Substitutions in a minibinder against a Hyphomicrobiales response regulator

The target is a response regulator from Hyphomicrobiales, possibly a single domain of it.

Target sequence: MSSTDQLDRSMRLCLIADRSDLSRRDLARLMAARGYTVVTVATGADLLHEAKLLQPALMLVGTHLTDESGICAISRVRQTRVVGHPAVLYVAQGLASDTAFDAVVAGADDYIAQPFDGDMLDFKLTQLAARGRLVGEPALQTDAATPNLRLVRRA

Starting binder sequence: SVLAKLLSIYDDFMDDVVFEVLELRDEAERNGDWASYLSRAKRVYRRLKRKHIRRTTRYIREVRAA

Nothing here has been tested in an assay: the structures and all effects on binding are a model's predictions.

Q: With the starting binder as the reference, is predicted binding gained or reduced by R to T at position 25?

A: Reduced, sharply. R25, in the binder's first helix, hydrogen-bonds to the backbone of target V104 and A108 and forms a salt bridge with target D109. The threonine mutant cannot be placed reliably on the target, probably because it lacks arginine's reach and positive charge.

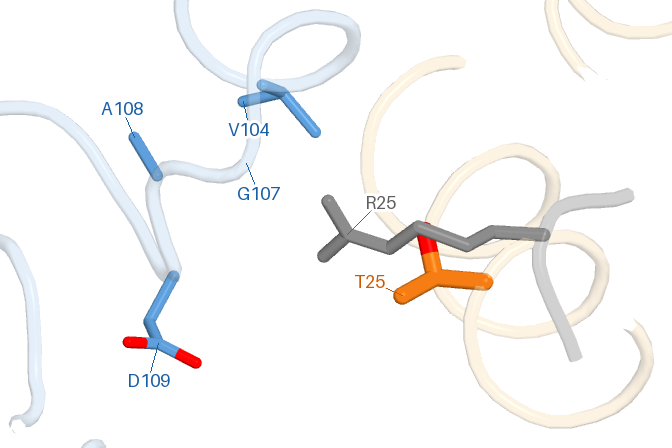
R to T at position 25 near target V104, A108 and D109, with the old side chain gray, the new one orange and target residues blue. The close-ups each come from a single predicted structure, whose polar contacts are dashed; the text goes by what most predictions agree on, which may be fewer bonds.

Q: What is the verdict on A to V at position 41: a help, a hindrance, or neither for predicted binding?

A: A major hindrance. A41, in the binder's second helix, sits against the ring of target F101. With valine, the position of the binder becomes uncertain. The space beside that ring may be too tight for a branched side chain.

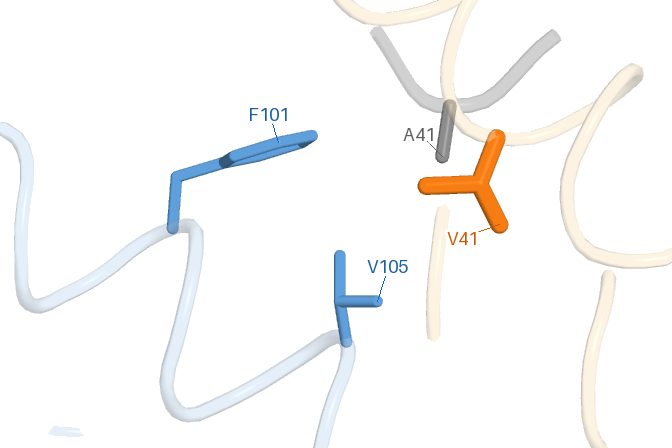
A to V at position 41, with target F101 and V105.

Q: Is a mutant with L to D at position 7, Y to F at 10, D to N at 15 and D to Y at 26 predicted to out-bind the reference?

A: No, it falls short. In the reference's first helix, L7 leans on target L95, Y10 grazes target L95 to S97 and Y111, D15 forms a salt bridge with target K124, and D26 makes no lasting contact. The mutant has no dependable pose. Losing a nonpolar contact and a charge pair could explain this, but no one substitution can be blamed.

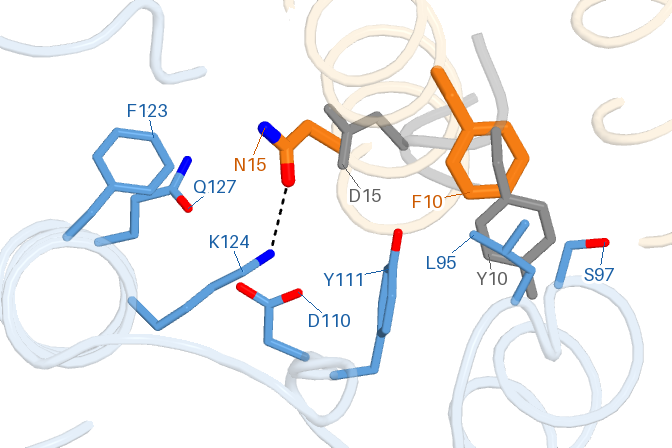
Y to F at position 10 and D to N at 15, with target L95, S97, Y111 and K124.

Q: A quick check on L to P at position 7, M to V at 14, L to P at 22 and Y to L at 45: predicted gain, loss, or wash?

A: A heavy loss. The binder's L7 rests on target L95, M14 on A100 and Y111, L22 on R131, and Y45 on F101. The model finds no convincing arrangement for the mutant. Proline disrupts helical hydrogen bonding, so the first helix may be damaged, though the other substitutions could also contribute.

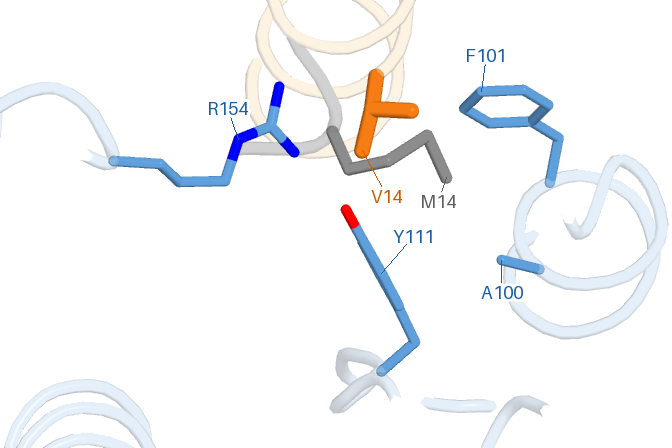
M to V at position 14, with target A100, F101 and Y111.

Q: Is V to S at position 18 expected to increase the binder's affinity for the target?

A: No; a large decrease is expected. V18, in the binder's first helix, presses against target Y111, and with serine the binder no longer settles in a clear position. A small polar group is probably a poor cover for that aromatic ring.

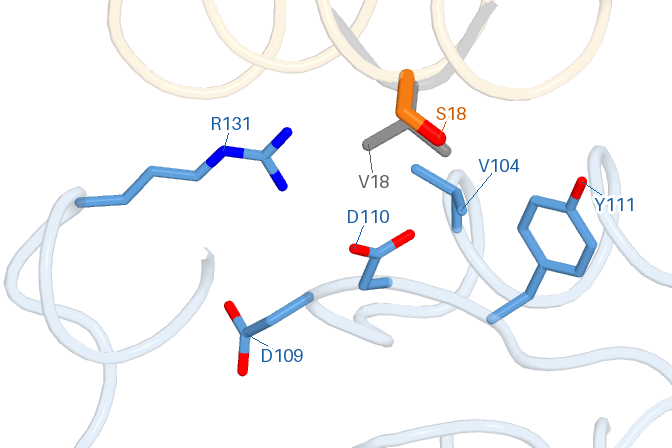
V to S at position 18, laid onto the reference's pose, with target V104, D110 and Y111.

Q: Is predicted binding gained or reduced with L to M at position 7, D to V at 11, A to F at 41 and Y to H at 45?

A: Greatly reduced. In the reference, L7 meets target L95, D11 hydrogen-bonds to target Y111, and A41 and Y45 both touch target F101. The mutant's placement is unresolved. Crowding at 41 would agree with the valine result there, but this mutant does not isolate it.

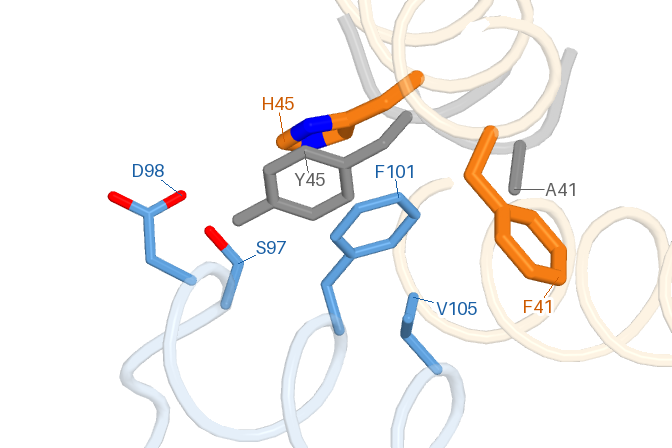
A to F at position 41 and Y to H at 45, with target S97, D98, F101 and V105.

Q: How about V to R at position 18: a help, a hindrance, or neither in the prediction?

A: A serious hindrance. The binder's V18 lies against target Y111, and arginine leaves no trustworthy pose, even though target D109 and D110 offer negative charge nearby. Together with serine, this suggests that the site prefers a compact, nonpolar side chain.

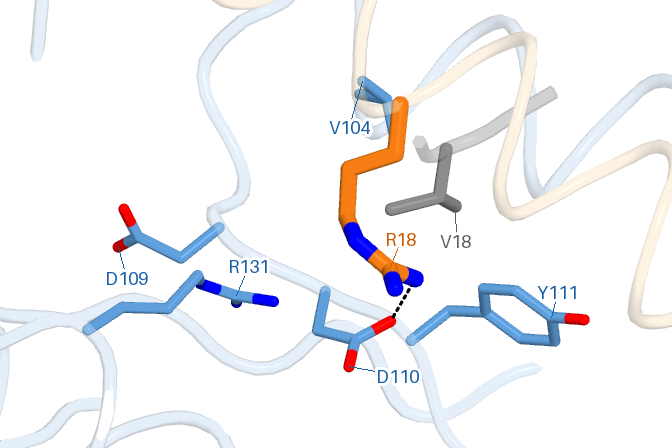
V to R at position 18, with target D109, D110, Y111 and R131.

Q: Can the mutant with K to V at position 42 out-bind the reference in the model?

A: No, it roughly ties. K42, in the binder's second helix, lies along target F101, whereas valine only brushes it. Elsewhere, binder V18 picks up a contact with target D110. Lysine's charge seems dispensable here, and the reference stays as it is.

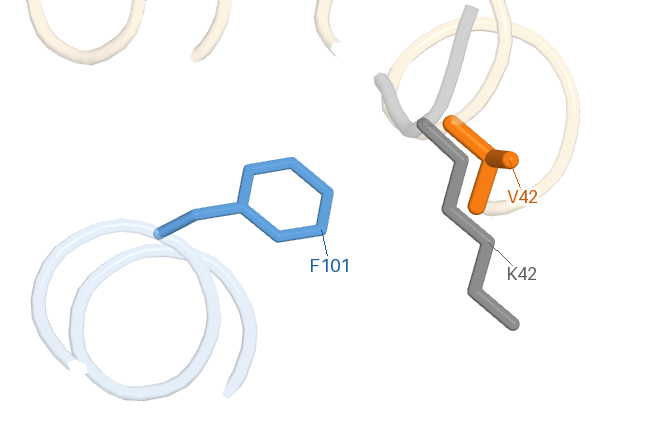
K to V at position 42, with target F101.

Q: Another quick check, on V to H at position 17: predicted gain, loss, or wash?

A: A large loss. V17 meets target F101 from the binder's first helix, and the histidine mutant cannot be positioned with confidence. A bigger, more polar ring probably fits badly where both helices close around this phenylalanine.

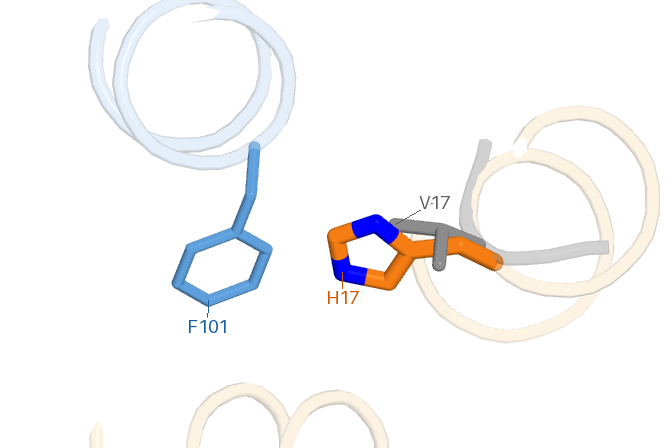
V to H at position 17, laid onto the reference's pose, with target F101.

Q: Is R to N at position 25 expected to raise affinity?

A: No; a steep fall is expected. The binder's R25 reaches the backbone of target V104 and A108 and the charge of D109, while asparagine gives no well-defined complex. Asparagine and threonine can both form hydrogen bonds, so polarity alone seems insufficient without length or charge.

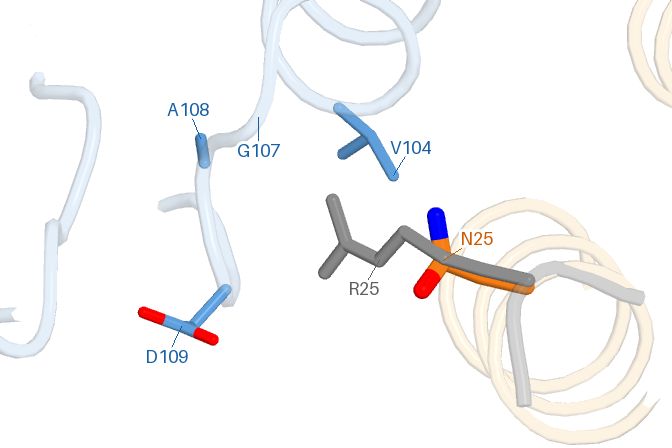
R to N at position 25, with target V104, G107, A108 and D109.

Q: Is modelled binding gained or reduced with D to Y at position 11, M to F at 14, V to L at 17 and L to Y at 22?

A: Reduced. Along the reference's first helix, D11 hydrogen-bonds to target Y111, M14 touches A100 and Y111, V17 touches F101, and L22 touches R131. The mutant's pose is in doubt. Every replacement is bulkier, so together they may overfill the interface.

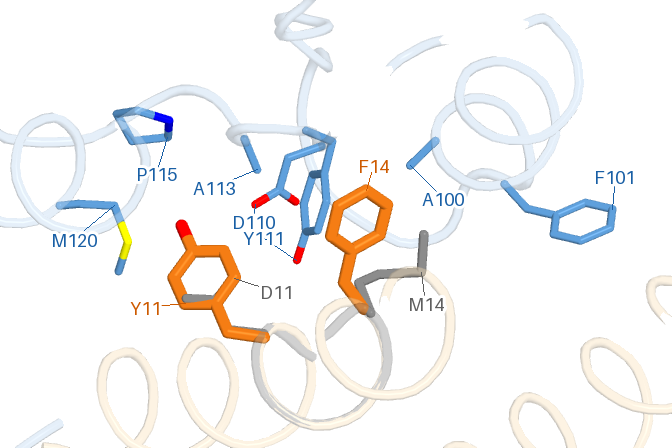
M to F at position 14 and D to Y at 11, laid onto the reference's pose, with target A100, F101 and Y111.

Q: What is the verdict on Y to M at position 37: a help, a hindrance, or neither for predicted binding?

A: A help. Y37, in the binder's second helix, only skims target V104 and V105, and methionine only skims V105. Such faint contacts do not explain the improvement. This mutant becomes the reference.

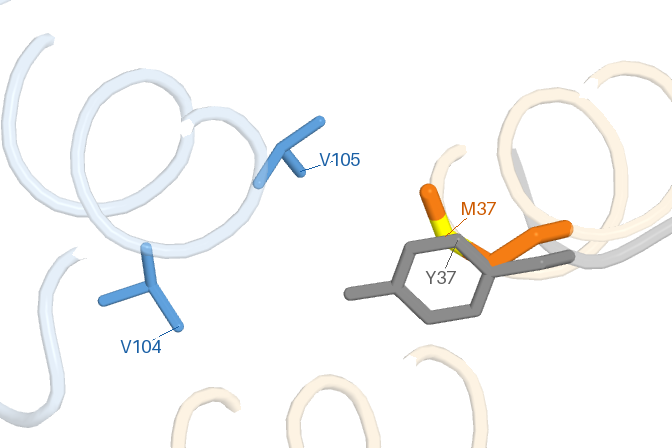
Y to M at position 37, with target V104 and V105.

Q: Is a mutant with L to A at position 7, L to M at 22, E to D at 29 and Y to L at 45 predicted to out-bind this reference?

A: No, it falls far short. In the reference, L7 touches target L95, L22 now rests on target V104, and E29 has no regular partner. Y45 lies against target F101 and hydrogen-bonds to D98. The mutant finds no reliable placement. Leucine cannot make that hydrogen bond, which is one possible cause among several.

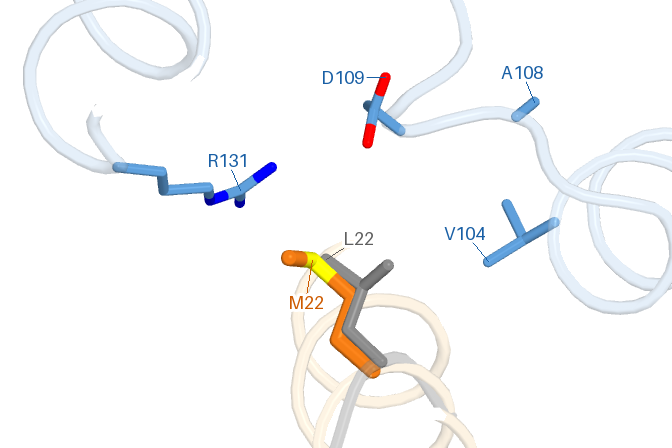
L to M at position 22, laid onto the reference's pose, with target V104, A108, D109 and R131.

Q: A quick check on L to N at position 22: predicted gain, loss, or wash?

A: A large gain. The binder's leucine rests against target V104, whereas asparagine hydrogen-bonds to the backbone of target D109 and to R131. An amide can both donate and accept hydrogen bonds, which probably suits this polar edge of the site.

Other contacts shift too. Binder F13 and M14 now meet target S97, and V18 meets D110, while L7 leaves L95 and M14 leaves A100. This mutant becomes the reference, carrying M37 and N22.

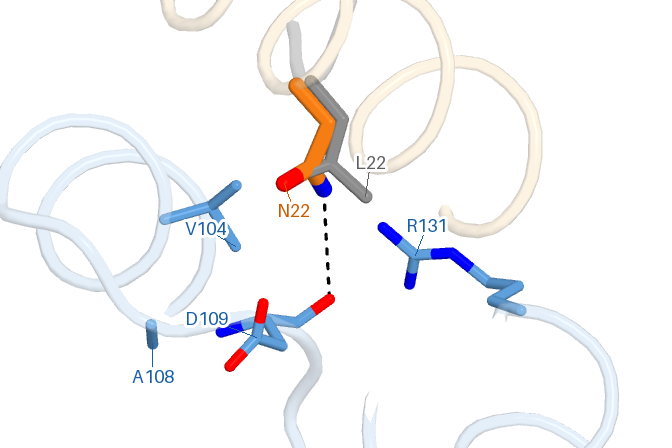
L to N at position 22, with target V104, A108, D109 and R131.

Q: Are Y to F at position 10, M to Y at 37, K to R at 42 and I to R at 53 together expected to increase affinity?

A: Yes, an increase is expected. Binder F10 keeps tyrosine's close contact with target L95 and S97 but gives up its hydrogen bonds to their backbone. Where M37 grazed target V105, the restored Y37 sits against it and hydrogen-bonds to its backbone. R42 engages target F101 more fully than K42 did. Position 53 has no sustained target contact before or after, and binder K49 loses a salt bridge with target D98.

The closer contacts at 37 and 42 may outweigh the losses, but the credit belongs to the group. All these substitutions pass into the new reference, alongside N22.

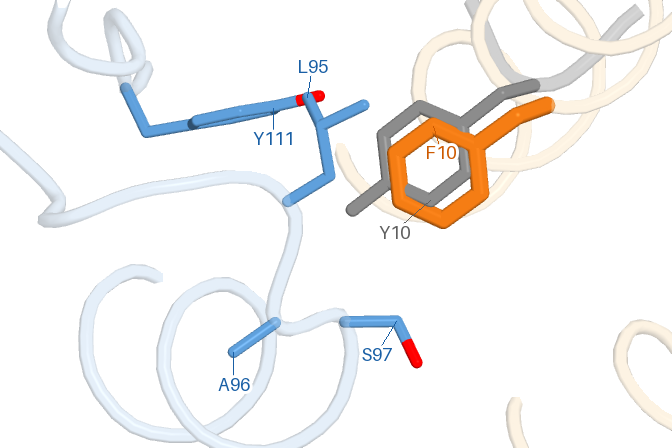
Y to F at position 10, with target L95, A96, S97 and Y111.

Q: Is predicted binding gained or reduced with Y to S at position 37?

A: Reduced, by a lot. The binder's Y37 covers target V105 and hydrogen-bonds to its backbone, and with serine the complex is no longer well defined. Methionine did well here earlier without a hydroxyl, so the likelier problem is the loss of a long, largely nonpolar side chain.

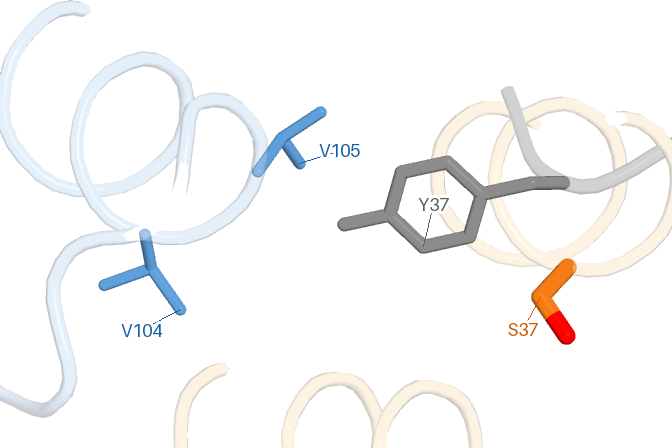
Y to S at position 37, with target V104 and V105.

Q: Taken together, are F to Q at position 13, E to W at 29, A to W at 41 and Y to I at 45 a predicted help, a hindrance, or neither?

A: A severe hindrance. In the reference, F13 touches target S97, E29 forms a salt bridge with target R81, and A41 abuts target F101. Y45 lies across target S97, D98 and F101, hydrogen-bonding to the side chains and backbone of S97 and D98. No credible pose emerges for the mutant. Crowding at 41 and lost polar contacts are both plausible causes and cannot be separated.

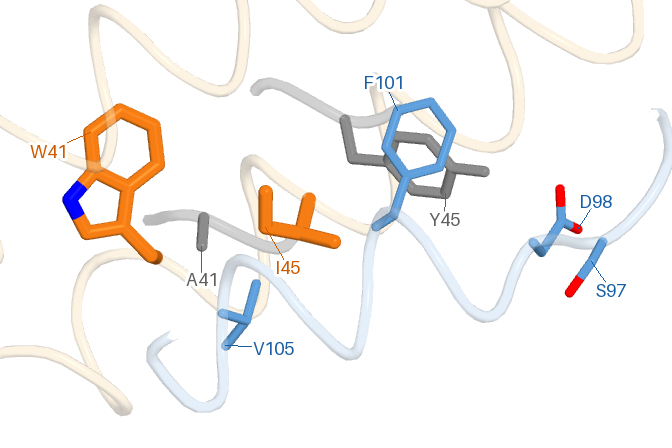
Y to I at position 45 and A to W at 41, with target S97, D98, F101 and V105.

Q: Can the mutant with Y to N at position 45 out-bind the reference in the model?

A: No, it falls short. The binder's asparagine still touches target F101 but loses tyrosine's hydrogen bonds and close contact with target S97 and D98. Binder K49 regains its salt bridge with D98, which does not make up the difference. Tyrosine probably suits the site because its ring can meet F101 while its hydroxyl reaches polar groups.

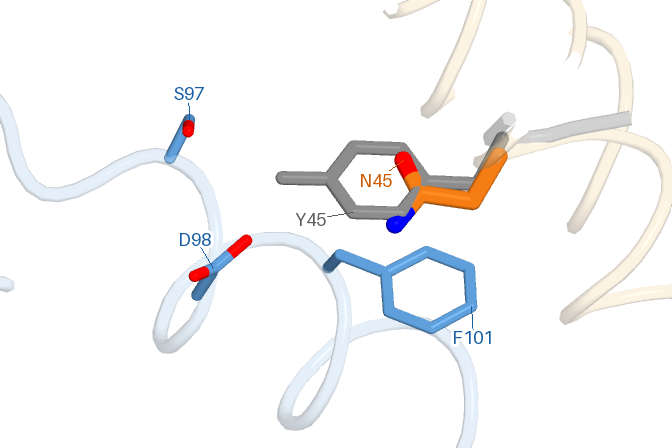
Y to N at position 45, with target S97, D98 and F101.

Q: A quick check on R to Q at position 42: predicted gain, loss, or wash?

A: A wash. The binder's arginine and glutamine both lie against target F101. As with valine earlier, removing the positive charge makes little difference, so the position appears tolerant. The reference keeps R42.

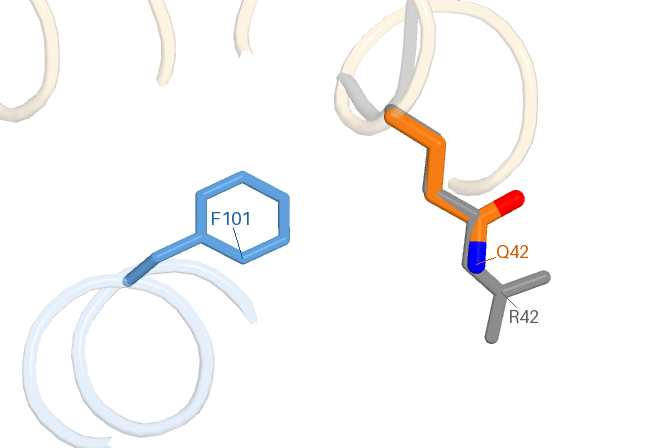
R to Q at position 42, with target F101.

The best design overall is this reference, which is predicted to bind far better than the start and has a confidently modelled interface. It carries Y to F at position 10, L to N at 22, K to R at 42 and I to R at 53, with position 37 back to tyrosine.

Final binder sequence: SVLAKLLSIFDDFMDDVVFEVNELRDEAERNGDWASYLSRARRVYRRLKRKHRRRTTRYIREVRAA

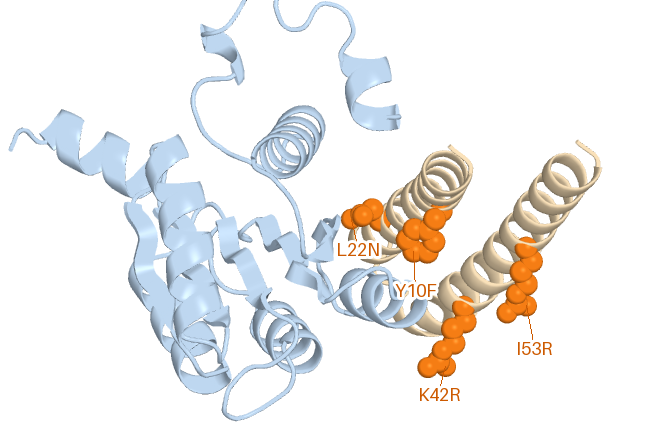
The whole final complex, with the target pale blue, the binder pale orange and the side chains that differ from the start as orange spheres.

The predictions favor a snug nonpolar center around target F101, V104, V105 and Y111. On the binder, that means compact valines at 17 and 18 and a small alanine at 41. V21 and M14 also line this surface, with F10 and F13 near target S97, though none of these is tested alone.

Around that center, the predictions favor polar side chains of the right reach. Arginine at 25 extends to the backbone of target V104 and A108, and asparagine at 22, the largest single improvement, bonds to the backbone of D109. Tyrosine at 45 links target F101 with S97 and D98, while position 37 prefers a long side chain, tyrosine or methionine, beside V105. E29 pairs with target R81, though its own contribution is not isolated, and position 42 leaves room for choice.

The predictions argue against short replacements at 25, 37 or 45, polar or charged ones at 17 or 18, and added bulk at 41. Prolines within the helices are also best avoided, on general chemical grounds.